Fitting an antibody Fv to a loop of an Uhrbacteria endonuclease

A phenylalanine, flanked in its loop by a glutamate and an aspartate, marks the site on this target, an endonuclease from Candidatus Uhrbacteria. The sequence used here may be just one domain of the protein. The binder is an antibody Fv, made of VH and VL chains. No experimental measurements enter this account, and both the structures and the effects on binding are computed predictions.

Target sequence: MITVYALLSEFDGTLYIGMCKDLDRRLSEHNSGRNRSTKHKRPFRVILTETHPDFIVGRIREKWLKSGEGRRYIKQHAGIV

Starting Fv: VH: EVQLVESGAEVVKPGASVKMSCKASGYTFTSFFMHWIKQTPGQGLEWIGAILPLFDVKSYTQKFKVKATLTSDKSSSTAYMQLSSLTSEDSAVYFCARFEGKGRPEFAYWGQGTSVTVSS VL: DIVMTQSPASLTVSLGQRATISCRASKSLLIEPKNYLHWYQQRPGQPPKLLIYLASKLESGVPARFNGSGSGTDFTLNIHPVEEEDAATYYCQHTYELPLTFGSGTKLEIK

Co-folded model of the target and the binder:
Amino acid sequence: MITVYALLSEFDGTLYIGMCKDLDRRLSEHNSGRNRSTKHKRPFRVILTETHPDFIVGRIREKWLKSGEGRRYIKQHAGIV
Amino acid sequence: EVQLVESGAEVVKPGASVKMSCKASGYTFTSFFMHWIKQTPGQGLEWIGAILPLFDVKSYTQKFKVKATLTSDKSSSTAYMQLSSLTSEDSAVYFCARFEGKGRPEFAYWGQGTSVTVSS
Amino acid sequence: DIVMTQSPASLTVSLGQRATISCRASKSLLIEPKNYLHWYQQRPGQPPKLLIYLASKLESGVPARFNGSGSGTDFTLNIHPVEEEDAATYYCQHTYELPLTFGSGTKLEIK
């Protein structure tokens, strides 16, 4: 099972979209500054999660969510958590 | 062009509340944090906090968590800050501001400032 | 909270000379290769105006006589040659982490 997710930067309001097996660990890595590309945008909050059967299906969905159409979908369907 | 236009000067009594506004134009209002900054002669510039209208996400400096309340109205592209239980220490100029964006986290856009005077 | 210490609090400079303003952060502002330190100019009765971003990058429309340098915890704003319209208060500010904090300001006067 693969989680495809969207994070909201509480620093600048930008979205980070990714996939992982363990979202709690991945979120901790982003928020602790262990990812140099996102360190300056901490902290992050999860605003969307989706479960998918494998990396192939998950990557297809992740790629679509990163597109303009997918980002509009996130803004319309992501909830305040 | 990005513009931030703030509400007019306020003269208010101690213990009262005041609500000021920052009307935004020239960009997608809901997609950027609106920041608020206090300016006094003695303490200079202090960051109060910010609101992201899209998800109603708010962040405050600890000093201002009880004093200030940030809200927004998406339909009018207007951010609001309410200050409660006013004292003379709240007399200041209050700016709204926005980051440049696109990986530039510096204040490129500023409102003209709202002067608040707390007097008896 | 990151403490931003500016010096001097004020200075007076002759027209055409060099003004040097120092800013020190209590914590490194470097996330390689960027320093999250910015400089603002504020003329009386106006909002702050961005001059320099990411320590050394000149904002569009700002004259080349403004120069930012430094890294980590120590940063400098230089103005050379100083002109009449440079009479203002200058602030450093960081965006490394929340809360955002400003230096106490440096008032520049021209004699």
């Amino acid at each position: 099972m693969i989680t495809v997710y969207a994070l909201l930067s509480e620093f600048d309001g930008t979205l980070y979209i990714g996939m992982c097996k363990d979202l709690d660990r991945r979120l901790s890595e982003h928020n602790s500054g262990r990812n140099r590309s996102t360190k300056h945008k901490r902290p992050f909050r999860v605003i969307l999660t989706e479960t998918h059967p494998d990396f192939i299906v998950g990557r297809i969905r992740e790629k679509w969510l990163k597109s303009g159409e997918g980002r509009r979908y996130i803004k319309q369907h992501a909830g305040i958590v | 062009e990005v513009q931030l236009v703030e509400s007019g000067a306020e003269v208010v009594k101690p213990g009262a509340s005041v609500k000021m506004s920052c009307k935004a134009s020239g960009y997608t209002f809901t997609s950027f944090f609106m920041h608020w900054i206090k300016q006094t002669p003695g303490q200079g510039l202090e960051w109060i906090g910010a609101i992201l209208p899209l998800f109603d996400v708010k962040s405050y400096t600890q000093k201002f968590k009880v004093k200030a309340t940030l809200t927004s109205d998406k339909s009018s592209s207007t951010a609001y800050m309410q200050l409660s239980s006013l004292t003379s220490e709240d007399s200041a100029v209050y700016f709204c501001a926005r980051f440049e964006g696109k990986g530039r986290p510096e204040f490129a856009y500023w409102g003209q400032g709202t002067s608040v005077t707390v007097s008896s | 909270d990151i403490v931003m210490t500016q010096s001097p609090a004020s200075l007076t400079v002759s027209l055409g000379q060099r003004a040097t303003i120092s800013c020190r952060a209590s914590k490194s502002l470097l996330i390689e290769p960027k320093n999250y330190l910015h400089w603002y100019q504020q003329r009386p009765g106006q909002p702050p105006k961005l001059l320099i971003y990411l320590a050394s990058k000149l904002e569009s429309g700002v004259p080349a006589r403004f120069n930012g340098s430094g890294s980590g915890t120590d940063f400098t704003l230089n103005i050379h040659p100083v002109e009449e319209e440079d009479a203002a208060t200058y602030y450093c500010q960081h965006t490394y982490e929340l809360p955002l904090t400003f230096g106490s300001g440096t008032k520049l006067e021209i004699k």

Residues are numbered sequentially along each chain, without an antibody numbering scheme. In the starting model, the target's Phe11 lies against VH Phe33, Phe99 and Pro105 and VL Thr95, Leu98 and Leu100. CDR-H2 covers a neighboring patch that includes target Leu8, Ile47, Lys75 and Ala78, while CDR-L1 reaches target Lys39 and His40. Each candidate is made from, and compared with, the best design so far, called the parent sequence.

The first candidate carries VH S31D, in CDR-H1, and is predicted to strengthen binding. The serine only grazes Lys75, on a helix of the target, whereas the aspartate forms a salt bridge with it. Placing a carboxylate beside the positive lysine probably accounts for the gain, and the edit enters the parent sequence.

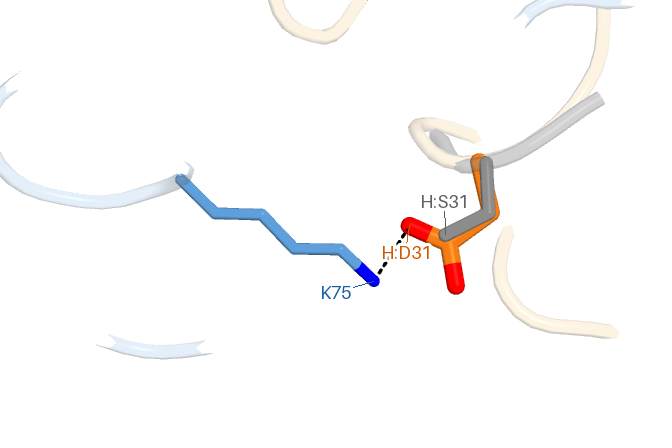
VH S31D is shown beside target Lys75, with the old side chain in gray, the new one in orange and the target in blue. Here and below, any dashes link polar atoms that lie close in one sampled model; the discussion ignores those that don't recur across predictions.

VH F33L, P105R and E106R are introduced together, and the calculation favors the combination. In CDR-H1, VH Phe33 lies along the target from Glu10 to Gly13, and the smaller leucine keeps only Asp12. In CDR-H3, VH Arg105 preserves the proline's packing against target Phe11 and adds a hydrogen bond to the backbone of target His40. VH position 106 has no lasting contact with either side chain. Elsewhere, VH Lys102 meets target Thr14, VL Tyr96 replaces VL Tyr36 against target His40, and VL Ile31 leaves target Lys39. The long arginine's hydrogen bond is a plausible benefit, but this comparison cannot divide the credit. All three edits are kept.

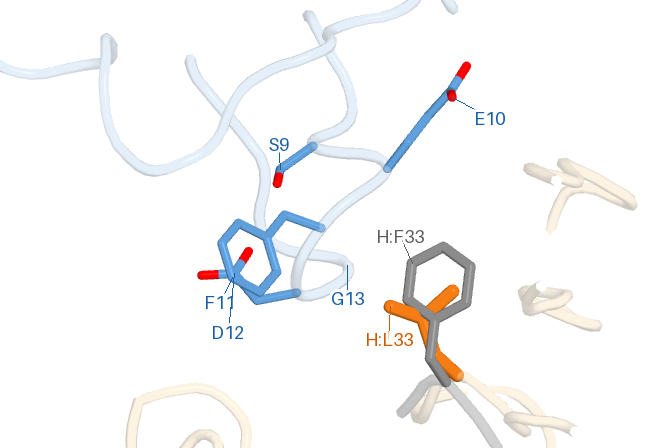
VH F33L is shown with the target segment from Ser9 to Gly13.

The edit VH L52F, in CDR-H2, is predicted to strengthen binding. Leucine touches target Leu8, and phenylalanine extends from there to target Gly13. Glycine has no side chain, so it may offer a flat stretch of backbone that a ring covers well. VH Leu33 also picks up target Phe11 and Gly13, although VH Phe55 loses target Leu8. The parent sequence takes on VH Phe52.

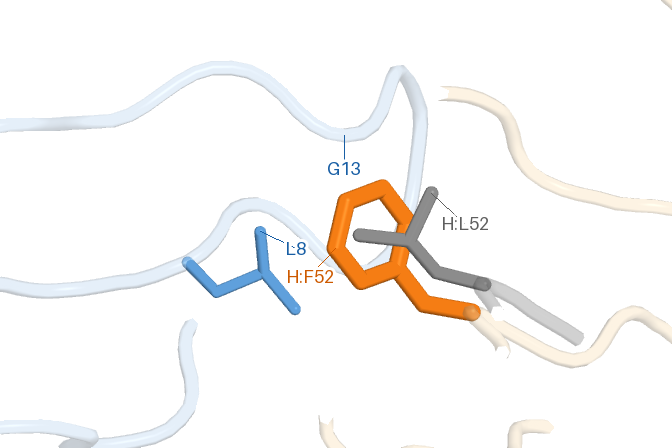
VH L52F is shown with target Leu8 and Gly13.

A candidate with VH F99Y, in CDR-H3, is strongly disfavored by the calculation. The phenylalanine rests on target Phe11, but the tyrosine rests on Asp12 instead, with no hydrogen bond to the target. The salt bridge from VH Asp31 disappears, as do the contacts of VH Leu33 with target Phe11 and Gly13, while VH Phe55 gains target Leu8 and Lys75. Accommodating the hydroxyl seems to disturb the wider interface in this setting. The parent sequence is unchanged.

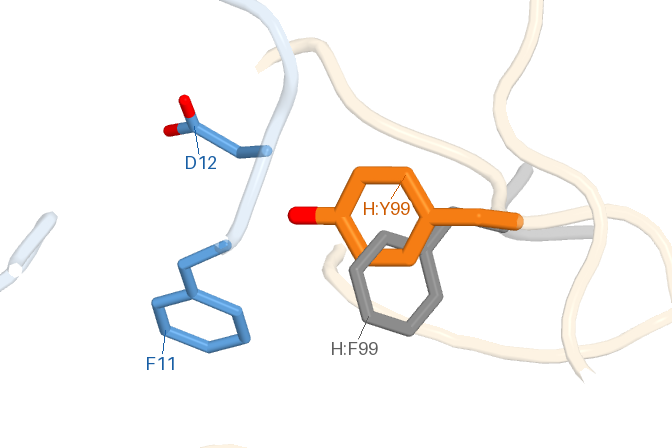
VH F99Y is shown with target Phe11 and Asp12.

Pairing VH F99Y with VH E100R gives a candidate that is predicted to strengthen binding. The tyrosine again lies against target Asp12, but now it also hydrogen bonds to the backbone of Phe11, and the salt bridge from VH Asp31 survives. VH Arg105 gains target Asp12, while VH Leu33 loses target Phe11. Only E100R separates this candidate from the previous one, so it makes the difference when tyrosine is present, even though neither residue at VH position 100 holds a contact with the target. It may alter the shape of CDR-H3 or improve the charge balance near the acidic target loop. Both edits are carried forward.

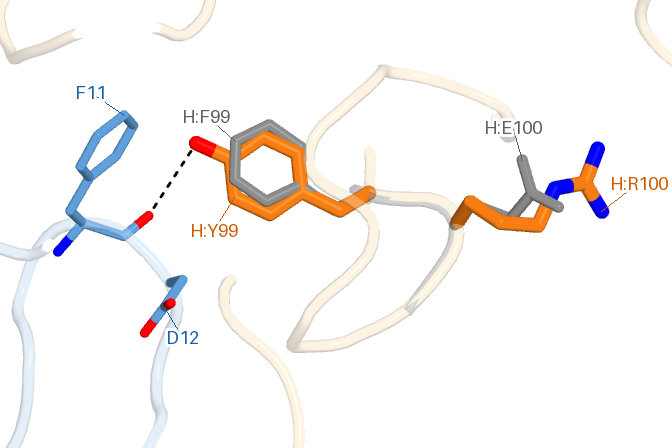
VH F99Y and E100R are shown with target Phe11 and Asp12.

In CDR-L3, VL L98Y is predicted to weaken binding. The leucine simply packs against target Phe11. The tyrosine touches target Glu10, Phe11 and Pro43 and hydrogen bonds to the backbone of Glu10 and Phe11, while VH Ser59 trades its packing against target Glu10 for a hydrogen bond. However, VL Thr95 loses target Phe11 and VH Arg105 loses target Asp12. The larger ring may displace its neighbors, though the contacts alone do not clearly explain the result. VL Leu98 stays.

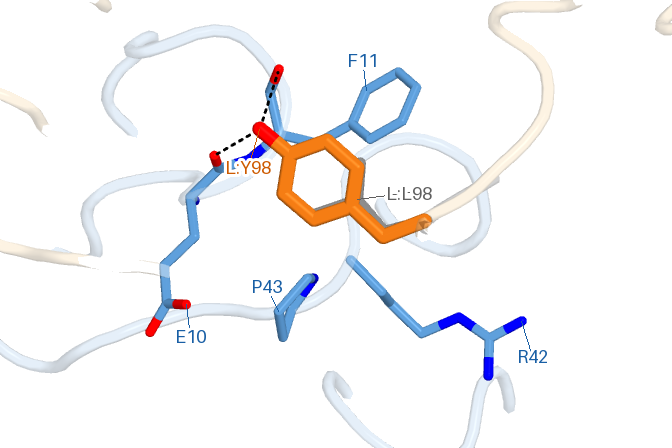
VL L98Y is shown with target Glu10, Phe11, Arg42 and Pro43.

With VH Y99V, predicted binding weakens sharply. Valine makes no sustained contact with the target, giving up both the hydrogen bond to the Phe11 backbone and the packing against Asp12. VH Leu33, Ser59 and Arg105 also lose contacts along that segment. A short, branched side chain probably cannot span the distance that tyrosine does, and the edit is dropped.

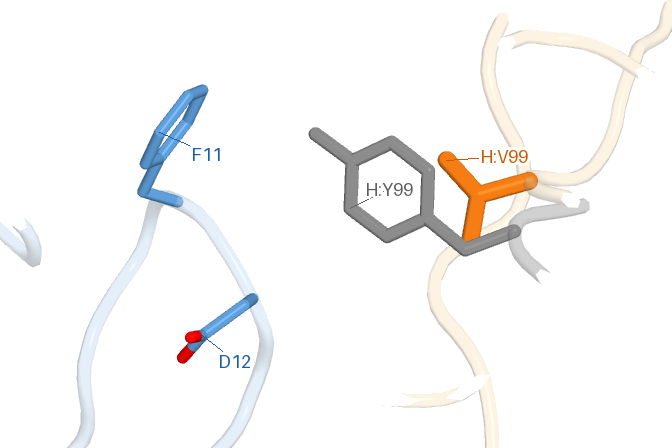
VH Y99V is shown with target Phe11 and Asp12.

The next candidate combines VH D31E, L54M and F55L, and the calculation disfavors it heavily. The edited positions keep their partners: VH Glu31 retains the salt bridge to target Lys75 and also packs against it, VH Met54 touches the same lysine, and VH Leu55 still meets target Ile47 and Ala78. Farther away, VH Ser59 loses target Glu10 and VL Thr95 loses target Phe11. These modest changes hardly explain so large a penalty, and no single edit can be blamed. None is retained.

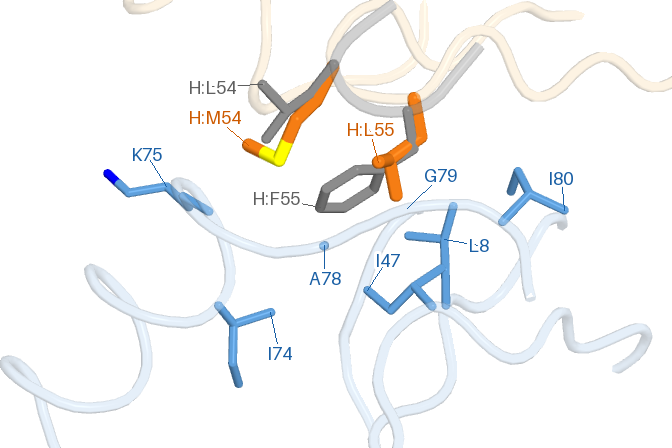
VH F55L and L54M are shown among target residues including Leu8, Ile47, Lys75 and Ala78.

Together, VH S59K, VH R105V and VL Y96I are predicted to weaken binding. VH Lys59 touches target Glu10 as the serine does, forming no salt bridge despite its charge. VH Val105 keeps target Phe11 but loses Asp12 and the hydrogen bond to the His40 backbone. VL Ile96 gives up target His40 and merely brushes Phe11, from which VL Thr95 and Leu100 also withdraw. A looser fit around both target loops is a likely cause, although the individual effects are unresolved. The parent sequence stands.

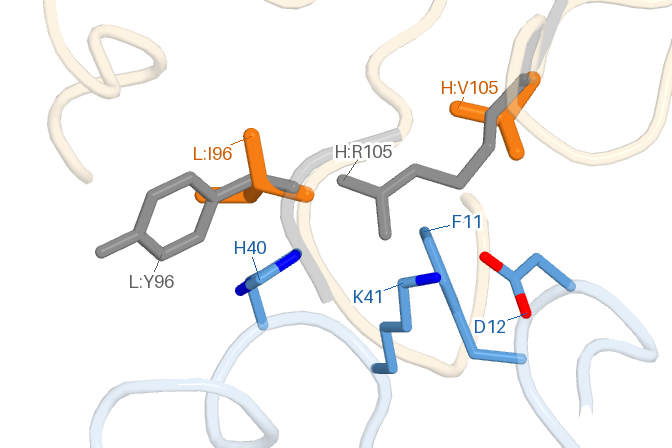
VH R105V and VL Y96I are shown with target Phe11, Asp12, His40 and Lys41.

VH F52L restores the starting leucine and is disfavored by the calculation. Contact with target Leu8 remains, but that with Gly13 is lost, and VH Val57 no longer touches target Arg45. Phenylalanine is thus preferred to leucine in two different sequence backgrounds, which supports the idea that its reach toward the glycine matters. VH Phe52 remains.

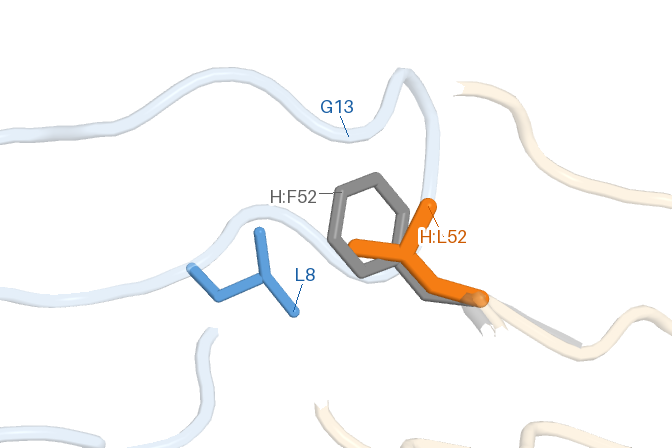
VH F52L is shown with target Leu8 and Gly13.

The candidate bearing VH L33R is predicted to weaken binding greatly. Leucine fits against target Asp12 and Gly13, whereas the model with arginine yields no reliable arrangement from which to read contacts. A nearby aspartate might seem to invite a positive charge, but the space may not suit a long, charged side chain. That explanation is conjecture, and the edit is discarded.

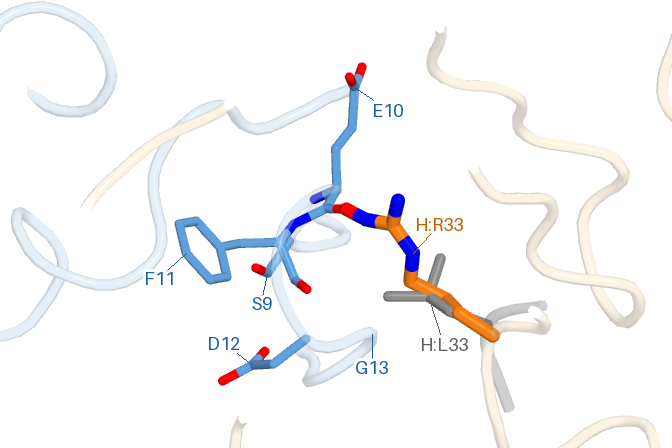
VH L33R is shown with the target segment from Ser9 to Gly13.

VL T95V, in CDR-L3, leaves predicted binding essentially unchanged. Replacing the hydroxyl with a methyl group preserves the branched shape, although packing against target Phe11 becomes marginal. A backbone hydrogen bond also appears between VH Lys58 and target Arg45. These changes may offset each other, or both may be minor. The parent sequence keeps threonine.

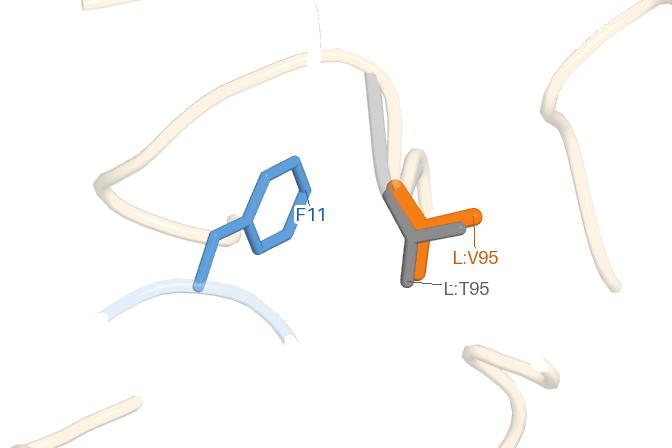
VL T95V is shown with target Phe11.

Given VH R105N alone, the calculation disfavors the candidate. Arginine lies against target Phe11 and Asp12 and hydrogen bonds to the His40 backbone, while asparagine scarcely reaches Phe11. VL Thr95 and Leu100 also lose target Phe11, and VL Tyr96 loses target His40. Asparagine can donate hydrogen bonds too, so the advantage of arginine probably involves its length and perhaps its charge. VH Arg105 is retained.

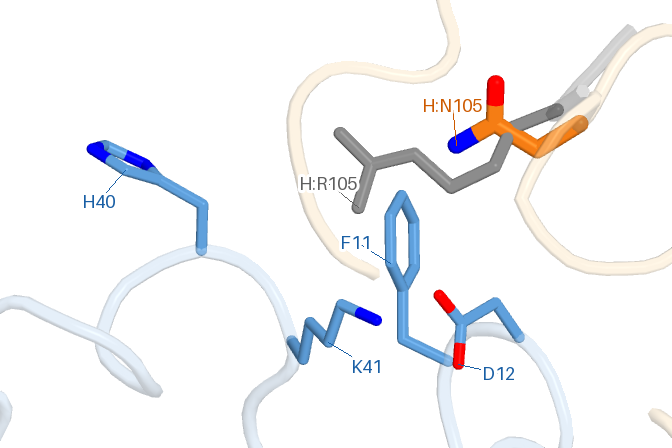
VH R105N is shown with target Phe11, Asp12, His40 and Lys41.

VH Y99I is predicted to weaken binding by a wide margin. Isoleucine makes only glancing contact with target Asp12, and its side chain cannot replace the hydrogen bond to the Phe11 backbone. VL Tyr96 loses target His40 as well. VH Phe55 gains target Leu8 and Lys75, as it does in the other disfavored candidates at VH position 99, so those added contacts may signal a shifted fit. The tyrosine stays.

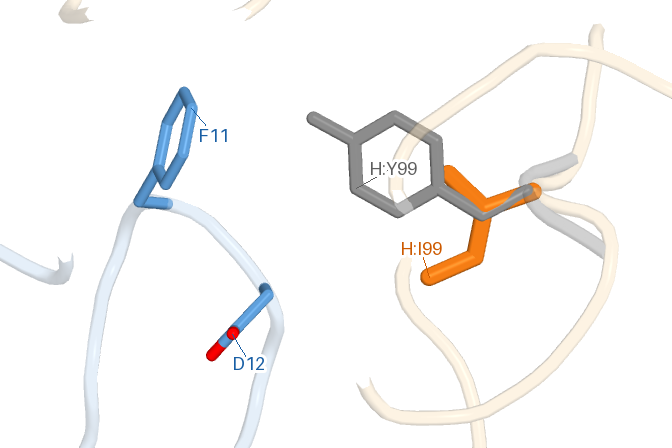
VH Y99I is shown with target Phe11 and Asp12.

VL Y96W is about neutral in the calculation. Tryptophan lies against target His40 just as tyrosine does, and its larger ring finds no new partner. Either aromatic side chain appears adequate here, and the parent sequence keeps tyrosine.

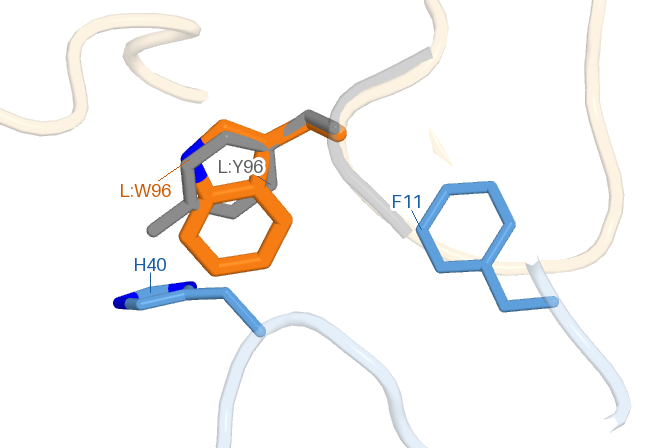
VL Y96W is shown with target Phe11 and His40.

The best design overall is therefore the candidate that adds VH F99Y and E100R together. It carries VH S31D, F33L, L52F, F99Y, E100R, P105R and E106R, with VL unchanged. Its interface is modelled with confidence, and it is predicted to bind far more strongly than the starting Fv.

Final Fv: VH: EVQLVESGAEVVKPGASVKMSCKASGYTFTDFLMHWIKQTPGQGLEWIGAIFPLFDVKSYTQKFKVKATLTSDKSSSTAYMQLSSLTSEDSAVYFCARYRGKGRRRFAYWGQGTSVTVSS VL: DIVMTQSPASLTVSLGQRATISCRASKSLLIEPKNYLHWYQQRPGQPPKLLIYLASKLESGVPARFNGSGSGTDFTLNIHPVEEEDAATYYCQHTYELPLTFGSGTKLEIK

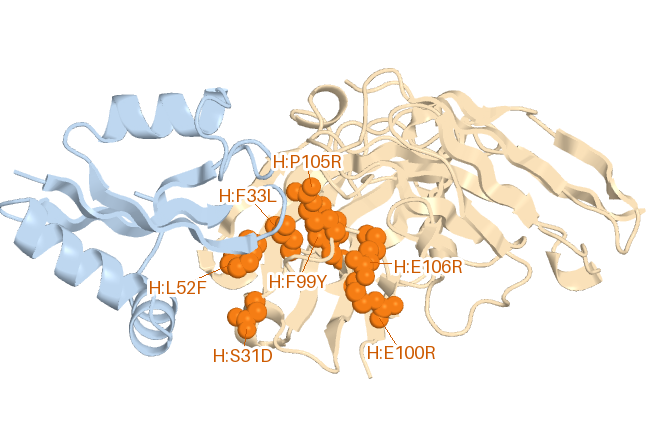
The final complex is shown with the target in pale blue, the binder in pale orange and the side chains that differ from the start as orange spheres.

The predictions favor a binder that surrounds target Phe11 and hydrogen bonds to the backbone of the target's loops. VH position 99 is best served by tyrosine, provided VH Arg100 accompanies it, and VH position 105 by an arginine long enough to pass target Phe11 and reach the His40 backbone. VL Thr95, Leu98 and Leu100 complete the packing around target Phe11, with valine tolerated at VL position 95, while tyrosine or tryptophan at VL position 96 meets target His40. On the neighboring patch, the calculation favors VH Asp31 opposite target Lys75 and the ring of VH Phe52 across target Leu8 and Gly13. The nonpolar VH Leu33, Leu54, Phe55 and Val57 supply the surrounding contacts.

The predictions argue against valine or isoleucine at VH position 99, tyrosine there beside VH Glu100, a short side chain such as asparagine at VH position 105, arginine at VH position 33 and tyrosine at VL position 98. They also disfavor the combined, seemingly conservative edits at VH positions 31, 54 and 55. On this target, a side chain that keeps or adds contacts can still weaken predicted binding, so each is best judged together with the fit of its neighbors around the Phe11 loop.